# Fitting a nanobody to a BrnT family toxin

The site on this BrnT family toxin from Aurantimonadaceae poses a problem of mixed chemistry. Aromatic and aliphatic side chains lie among lysines, arginines and glutamates, on a surface built from strands, loops and helix. A binder has to cover the nonpolar groups while leaving each nearby charge a partner or access to water.

Target sequence: MGGGVSFEWDPAKAEANIASGRPPFTDVHRFDFATAAIFRDERRNYGEVRKIAIGIIGERHHVLVYTERAGRVRVISLRKANQREVDIHDRYTESVRKDRRDR

Starting nanobody (VHH): EVQLVESGGGLVQPGGSLRLSCAASGFPINKDPMSWVRQAPGKGLEWIGRINFFGLTVYNPSLKSLVTISRDNSKNTLYLQMNSLRAEDTATYYCARPNLVLTPDGEYLEGMDYWGQGTTVTVSS

The structures and outcomes described here are computed predictions, with no affinity measurements behind them. Numbering is sequential along each chain and follows no antibody scheme. Every substitution is in the binder, and each trial is made on, and compared with, the running best.

## Trial 1: Phe53 to Asp and Leu100 to Tyr

Phe53, in CDR2, rests against target Glu68 and Gly71. Leu100, in CDR3, touches target Ile38, Phe39 and Tyr92 and pairs its backbone with that of Arg40. Changing them to Asp and Tyr, respectively, is predicted to stabilize the complex, and both substitutions are carried forward.

Asp53 forms a salt bridge with target Lys51, although it lies near the like charge of Glu68. Tyr100 keeps the leucine's contacts except target Ile38, while binder Phe54 gains packing against target Ile38 and Tyr66. The new charge pair plausibly helps, but neither substitution can be credited alone.

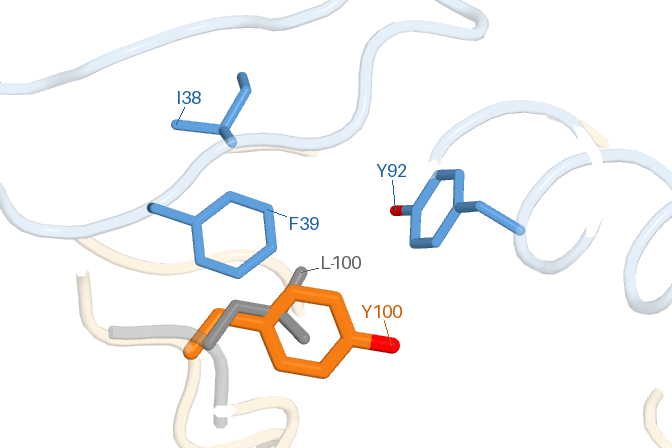
Leu100 to Tyr, with the old side chain in gray, the new one in orange, and target Ile38, Phe39 and Tyr92 in blue. These views use one predicted model apiece and draw its polar contacts as dashes; the text goes by what most predictions agree on, which may be fewer bonds.

## Trial 2: Phe54 to Ser

The ring of Phe54, in CDR2, sits among target Val5, Phe33, Ile38, Tyr66, Glu68 and Val73. Serine here is predicted to destabilize the complex greatly and is not kept.

Ser54 finds no lasting partner, the binder shifts, and its Lys31 loses a backbone hydrogen bond to target Lys51. A small polar group probably leaves this largely nonpolar pocket unfilled.

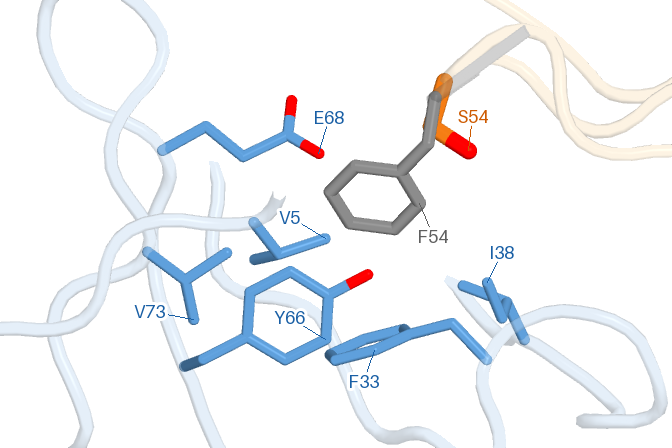
Phe54 to Ser, among target Val5, Phe33, Ile38, Tyr66, Glu68 and Val73.

## Trial 3: Asn52 to Gly and Glu107 to Met

Asn52, in CDR2, hydrogen bonds to the backbone of target Phe33, and Glu107, in CDR3, forms a salt bridge with target Arg84. Together, glycine and methionine are predicted to destabilize the complex severely, so the running best stands.

The variant cannot be placed reliably on the target, leaving its contacts unknown. Neither new side chain could reproduce the old polar interaction, and either loss may contribute.

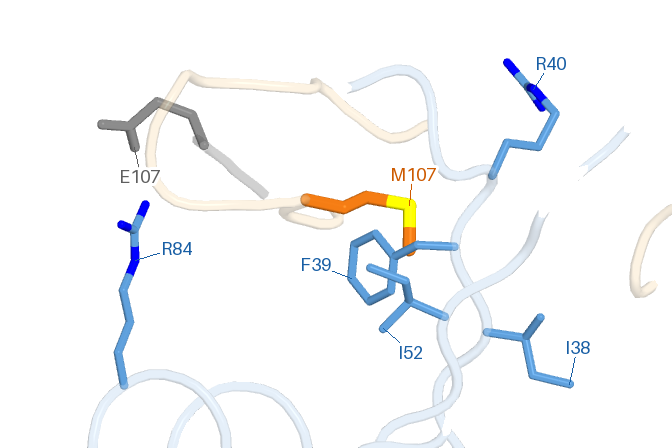
Glu107 to Met, laid onto the earlier design's pose, with target Ile38, Phe39, Arg40, Ile52 and Arg84.

## Trial 4: Tyr108 to Val

Tyr108, in CDR3, spans the target's strand residues Phe39 and Ile54 and its helical residues Glu85 and Ile88, with a hydrogen bond to Glu85. A large destabilization is predicted for valine, which is discarded.

No dependable model of the complex emerges. Valine is hydrophobic, but it is presumably too short to span these residues, and it has no hydroxyl to offer the carboxylate.

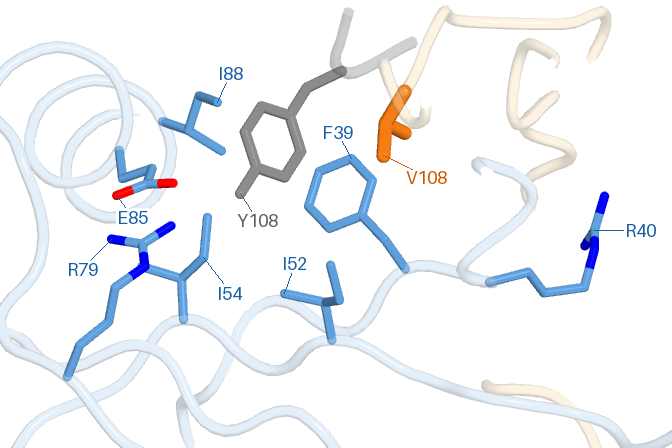
Tyr108 to Val, overlaid on the earlier design's pose, near target Phe39, Ile54, Glu85 and Ile88.

## Trial 5: Phe54 to Glu and Asp113 to Glu

Phe54 occupies the pocket around target Phe33 and Val73, whereas Asp113, in CDR3, has no persistent contact with the target. Glutamate at both positions is predicted to destabilize the complex strongly, and neither is retained.

The binding geometry is uncertain. Burying a carboxylate among nonpolar groups and beside target Glu68 would probably be costly, although an effect of binder Glu113 cannot be excluded.

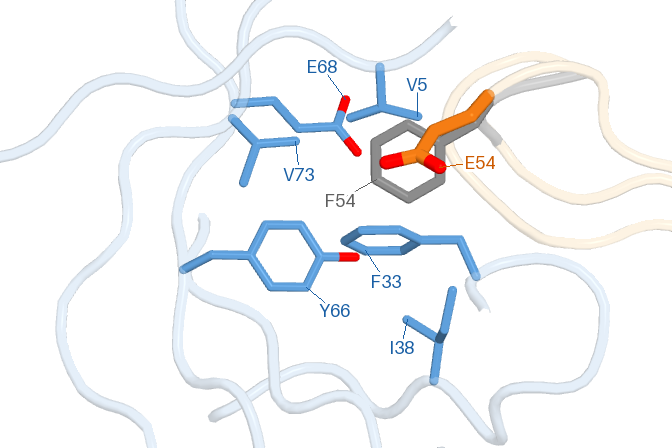
Phe54 to Glu, laid onto the earlier design's pose, with target Val5, Phe33, Ile38, Tyr66, Glu68 and Val73.

## Trial 6: Leu109 to Ile

Leu109, in CDR3, only grazes target Phe39. Its isomer leaves predicted stability essentially unchanged, and leucine stays.

Ile109 makes the same marginal contact. Moving a branch point likely matters little when so little of the side chain meets the target.

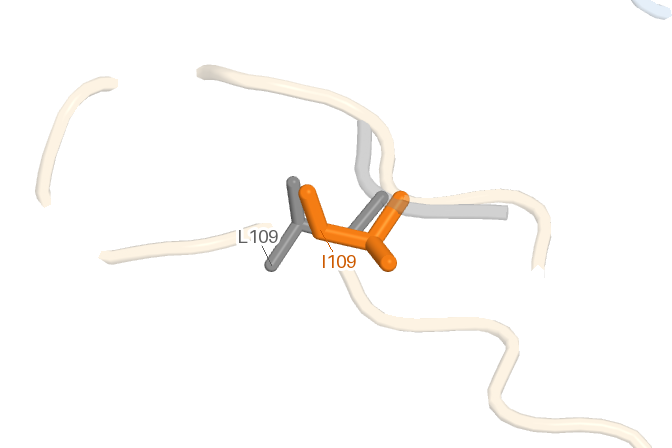
Leu109 to Ile, with no target residue close enough to be drawn.

## Trial 7: Asn52 to Val and Asp53 to Pro

Asn52 hydrogen bonds to the backbone of target Phe33, while Asp53 pairs with target Lys51 close to Glu68. With valine and proline in their places, the complex is predicted to be about as stable as before, and the running best is unchanged.

Val52 lies against target Phe33 and Ala34. Binder Pro53 and Pro33 now touch target Ile38, which binder Phe54 relinquishes. New nonpolar packing, perhaps with relief of charge repulsion, appears to offset the lost polar bonds.

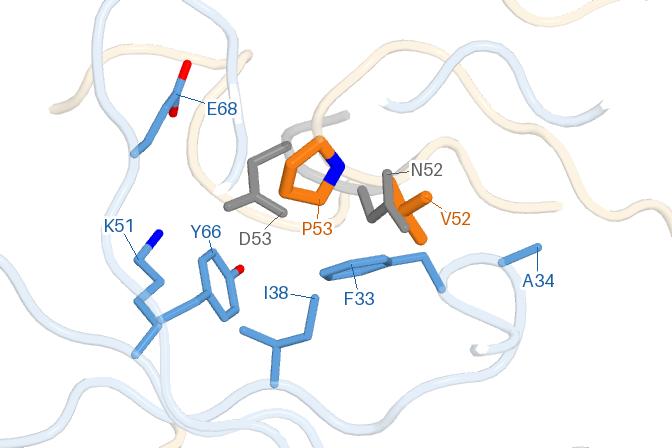
Asn52 to Val and Asp53 to Pro, with target Phe33, Ala34, Ile38, Lys51, Tyr66 and Glu68.

## Trial 8: Glu110 to Ala

Glu110, in CDR3, leans on target Phe39 and Ile88 and forms a salt bridge with Arg91. Trimming it to alanine is predicted neither to stabilize nor to destabilize the complex appreciably, so glutamate remains.

Ala110 merely brushes target Phe39. The salt bridge may earn little more than it costs to draw the two charges out of water, as is common at protein surfaces.

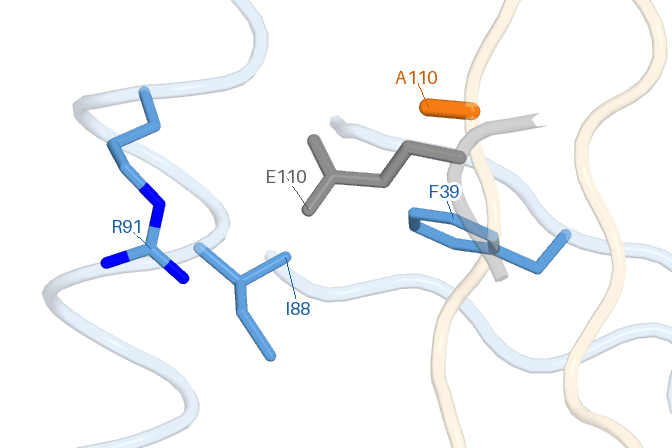
Glu110 to Ala, beside target Phe39, Ile88 and Arg91.

## Trial 9: Arg50 to Tyr

Arg50, in CDR2, hydrogen bonds to the backbone of target Ala34 and to target Tyr92, against which it also packs. Tyrosine is predicted to destabilize the complex and is set aside.

Tyr50 preserves both interactions with target Tyr92 and bonds to the backbone of Ala36 instead. Such similar contacts do not explain the loss, though arginine's charge or flexibility may matter.

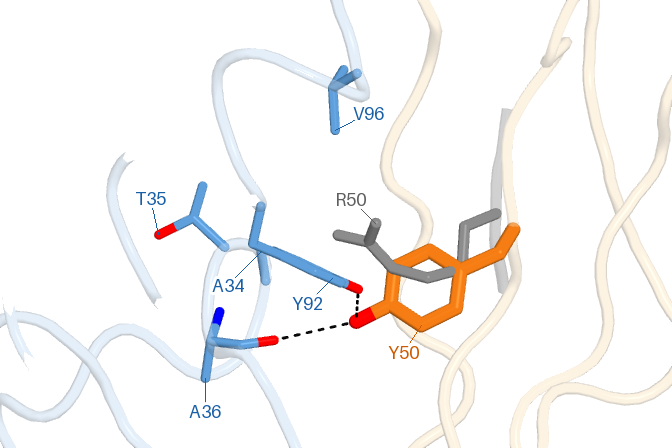
Arg50 to Tyr, with target Ala34, Thr35, Ala36, Tyr92 and Val96.

## Trial 10: Tyr108 to Asn

Tyr108 combines a hydrogen bond to target Glu85 with packing that includes Phe39, Ile54 and Ile88. Asparagine is predicted to destabilize the complex sharply, and tyrosine is retained.

No trustworthy pose is found. Since polar asparagine and nonpolar valine both fare badly, the position probably depends on the ring's reach and area, perhaps together with its hydroxyl.

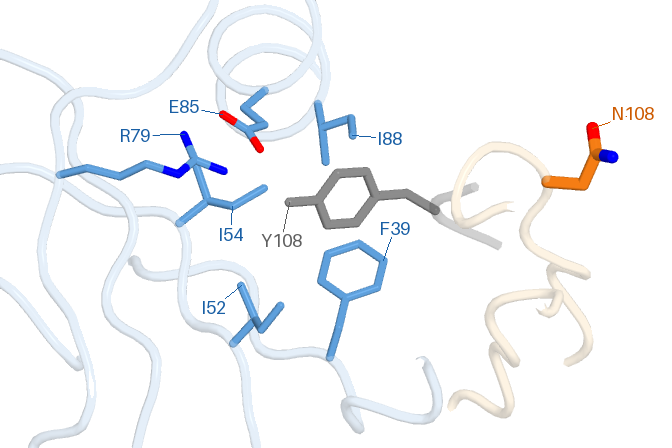
Tyr108 to Asn, superimposed on the earlier design's pose, near target Phe39, Ile54, Glu85 and Ile88.

## Trial 11: Arg50 to Phe and Tyr59 to Trp

Arg50 links target Ala34 and Tyr92, while Tyr59, also in CDR2, scarcely reaches target Val96. The prediction for phenylalanine and tryptophan together is a greatly destabilized complex, and the pair is dropped.

The new contacts cannot be assigned with confidence. Phenylalanine lacks the hydrogen-bonding groups of both arginine and tyrosine, which could explain a larger loss than in trial 9, but the bulkier Trp59 may also be responsible.

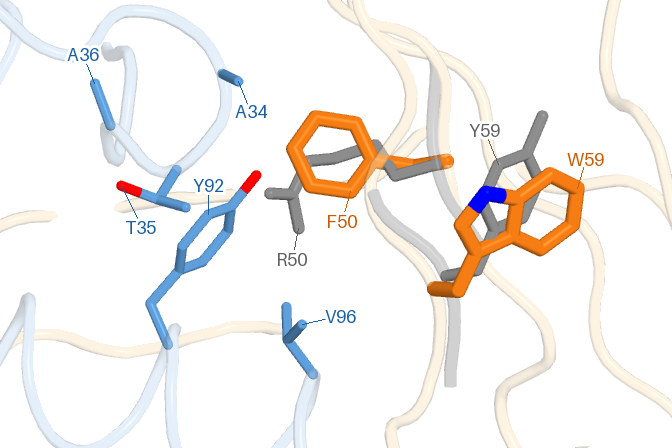
Arg50 to Phe and Tyr59 to Trp, laid onto the earlier design's pose, with target Ala34, Thr35, Ala36, Tyr92 and Val96.

## Trial 12: Tyr100 to Leu and Leu102 to Thr

Tyr100 touches target Phe39 and Tyr92. Leu102 packs against target Arg43 and Ile52, and between them these CDR3 residues pair with the target backbone at Arg40, Glu42 and Arg43. Restoring Leu100 while introducing Thr102 is predicted to destabilize the complex by a wide margin, and neither is adopted.

Leu100 keeps only target Phe39. Thr102 still touches target Ile52 and hydrogen bonds to Asp41, but both positions lose their backbone pairing. Because Leu100 supported that pairing in the starting design, threonine is a plausible disruptor, although it is not tested alone.

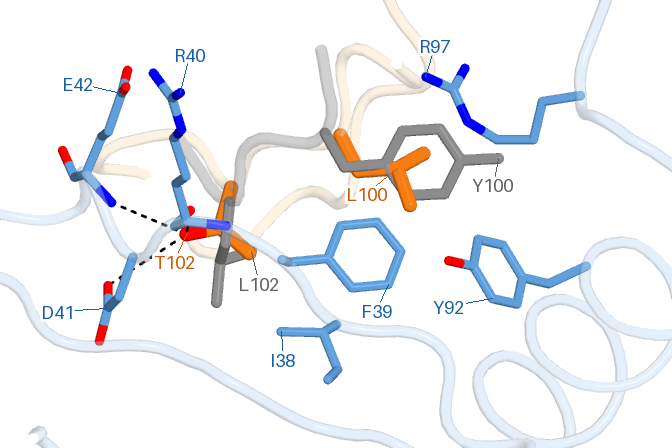
Tyr100 to Leu and Leu102 to Thr, with target Ile38 through Glu42, Tyr92 and Arg97.

## Trial 13: Asn52 to Tyr

Asn52 meets the target through its hydrogen bond to the Phe33 backbone. Tyrosine is predicted to stabilize the complex greatly, and this variant becomes the running best.

Tyr52 keeps that bond and adds packing against target Phe33 and Ile38. The pose shifts: binder Pro33 reaches target Ile38, framework Leu45 meets target Arg101, and binder Asp53 moves clear of repulsion from target Glu68. Binder Arg50 bonds to the backbone of target Ala36 but gives up its packing on Tyr92. The gain likely comes from one side chain supplying both a hydrogen bond and nonpolar surface, helped by the wider rearrangement.

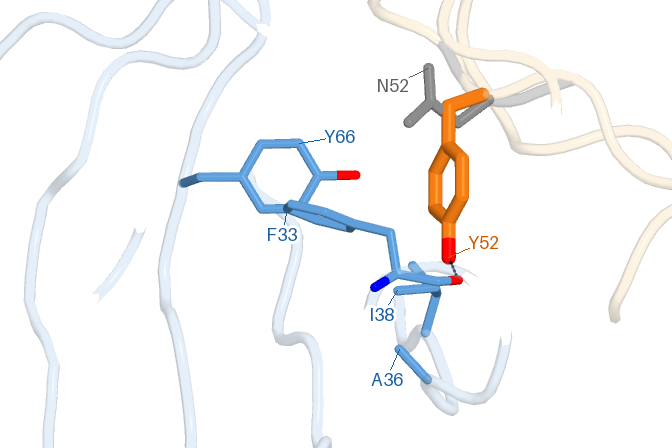
Asn52 to Tyr, with the old binder laid onto the new pose, beside target Phe33, Ala36, Ile38 and Tyr66.

## Trial 14: Asp32 to Arg and Glu110 to Pro

Asp32, in CDR1, forms a salt bridge with target Arg40. Glu110 pairs with target Arg91 and touches Phe39 and Ile88. Arginine and proline together are predicted to destabilize the complex severely, so both acids stay.

Arg32 only skims target Val49. Pro110 packs against target Ala37, Phe39, Ile88 and Tyr92, yet binder Leu102 loses its backbone bond to target Arg43. Alanine was tolerated at position 110, so the likelier causes are charge reversal beside target Arg40, proline's constraint on CDR3, or both.

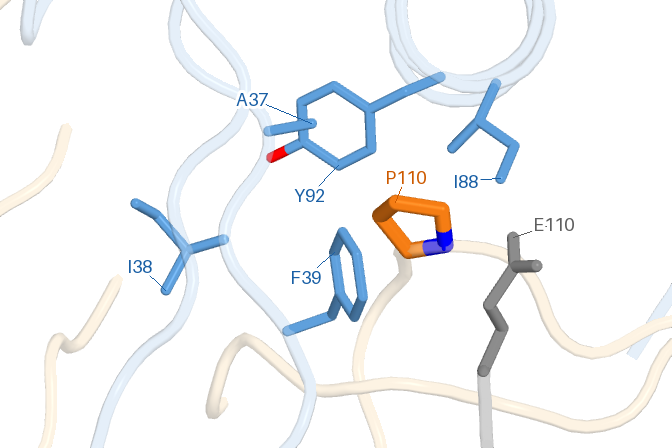
Glu110 to Pro, with the old binder laid onto the new pose, near target Ala37, Ile38, Phe39, Ile88 and Tyr92.

## Trial 15: Phe54 to Thr

In the running best, Phe54 contacts target Val5, Phe33, Tyr66, Glu68 and Val73. Threonine is predicted to destabilize the complex and is not carried forward.

Thr54 reaches only target Val5, apparently leaving most of the pocket empty. New hydrogen bonds from binder Lys31 and Tyr52 to the target backbone, at Glu68 and Ala34 respectively, may soften the loss.

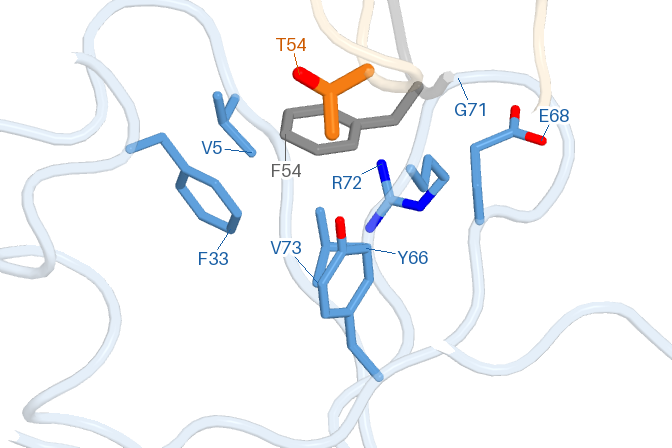
Phe54 to Thr, among target Val5, Phe33, Tyr66, Glu68 and Val73.

## Trial 16: Tyr52 to Phe and Phe54 to Leu

Tyr52 packs against target Phe33 and Ile38 and bonds to the Phe33 backbone, while binder Phe54 fills the adjacent pocket. Substituting phenylalanine and leucine, respectively, is predicted to destabilize the complex greatly, and the running best holds.

Phe52 keeps the packing but lacks the hydrogen bond. Leu54 touches only target Glu68 and Val73, with a backbone hydrogen bond to the former, and binder Asp53 loses its hold on target Tyr66. The missing hydroxyl and the poorer pocket filling may both count, but their shares cannot be separated.

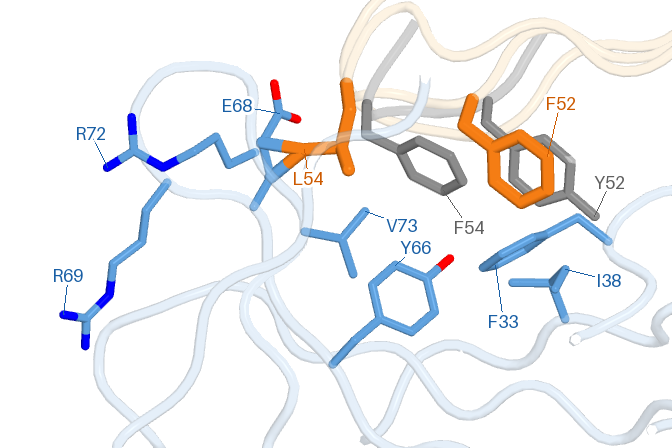
Tyr52 to Phe and Phe54 to Leu, with target Phe33, Ile38, Tyr66, Glu68 and Val73.

## The final design: Asn52 to Tyr, Phe53 to Asp and Leu100 to Tyr

The overall best design comes from trial 13. Its interface is modelled with confidence, and its complex is predicted to be far more stable than the starting one.

Final sequence: EVQLVESGGGLVQPGGSLRLSCAASGFPINKDPMSWVRQAPGKGLEWIGRIYDFGLTVYNPSLKSLVTISRDNSKNTLYLQMNSLRAEDTATYYCARPNYVLTPDGEYLEGMDYWGQGTTVTVSS

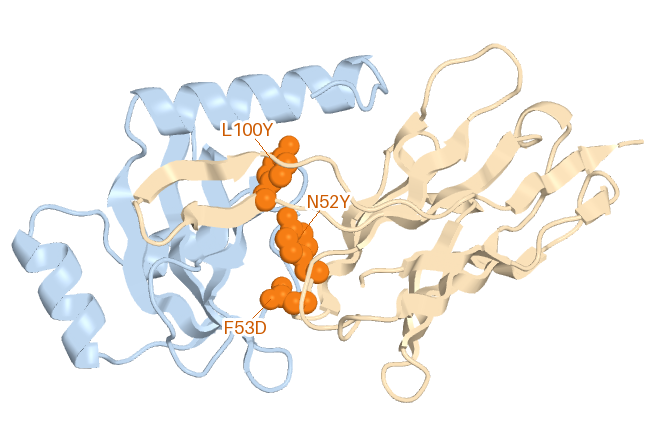
The whole final complex, with the target pale blue, the binder pale orange and the side chains that differ from the start as orange spheres.

## What this target wants from a binder

In CDR2, the predictions favor two aromatic residues: Phe54 to fill the pocket lined by target Val5, Phe33, Tyr66 and Val73, and Tyr52 to combine ring packing with a hydrogen bond to the target backbone. Arginine is preferred to tyrosine at binder position 50. Asp53 complements target Lys51, although its salt bridge appears replaceable by nearby packing.

In CDR3, they favor Tyr100 and Leu102 with their backbones paired along target Arg40 to Arg43, and a tyrosine at binder position 108 that spans strand and helix and bonds to target Glu85. Binder positions 109 and 110 are more forgiving, accepting isoleucine and alanine respectively.

The predictions argue against smaller side chains at binder positions 54 and 108. More tentatively, because the evidence comes from paired substitutions, they also disfavor a positive charge facing target Arg40 and changes that disturb the backbone pairing of CDR3.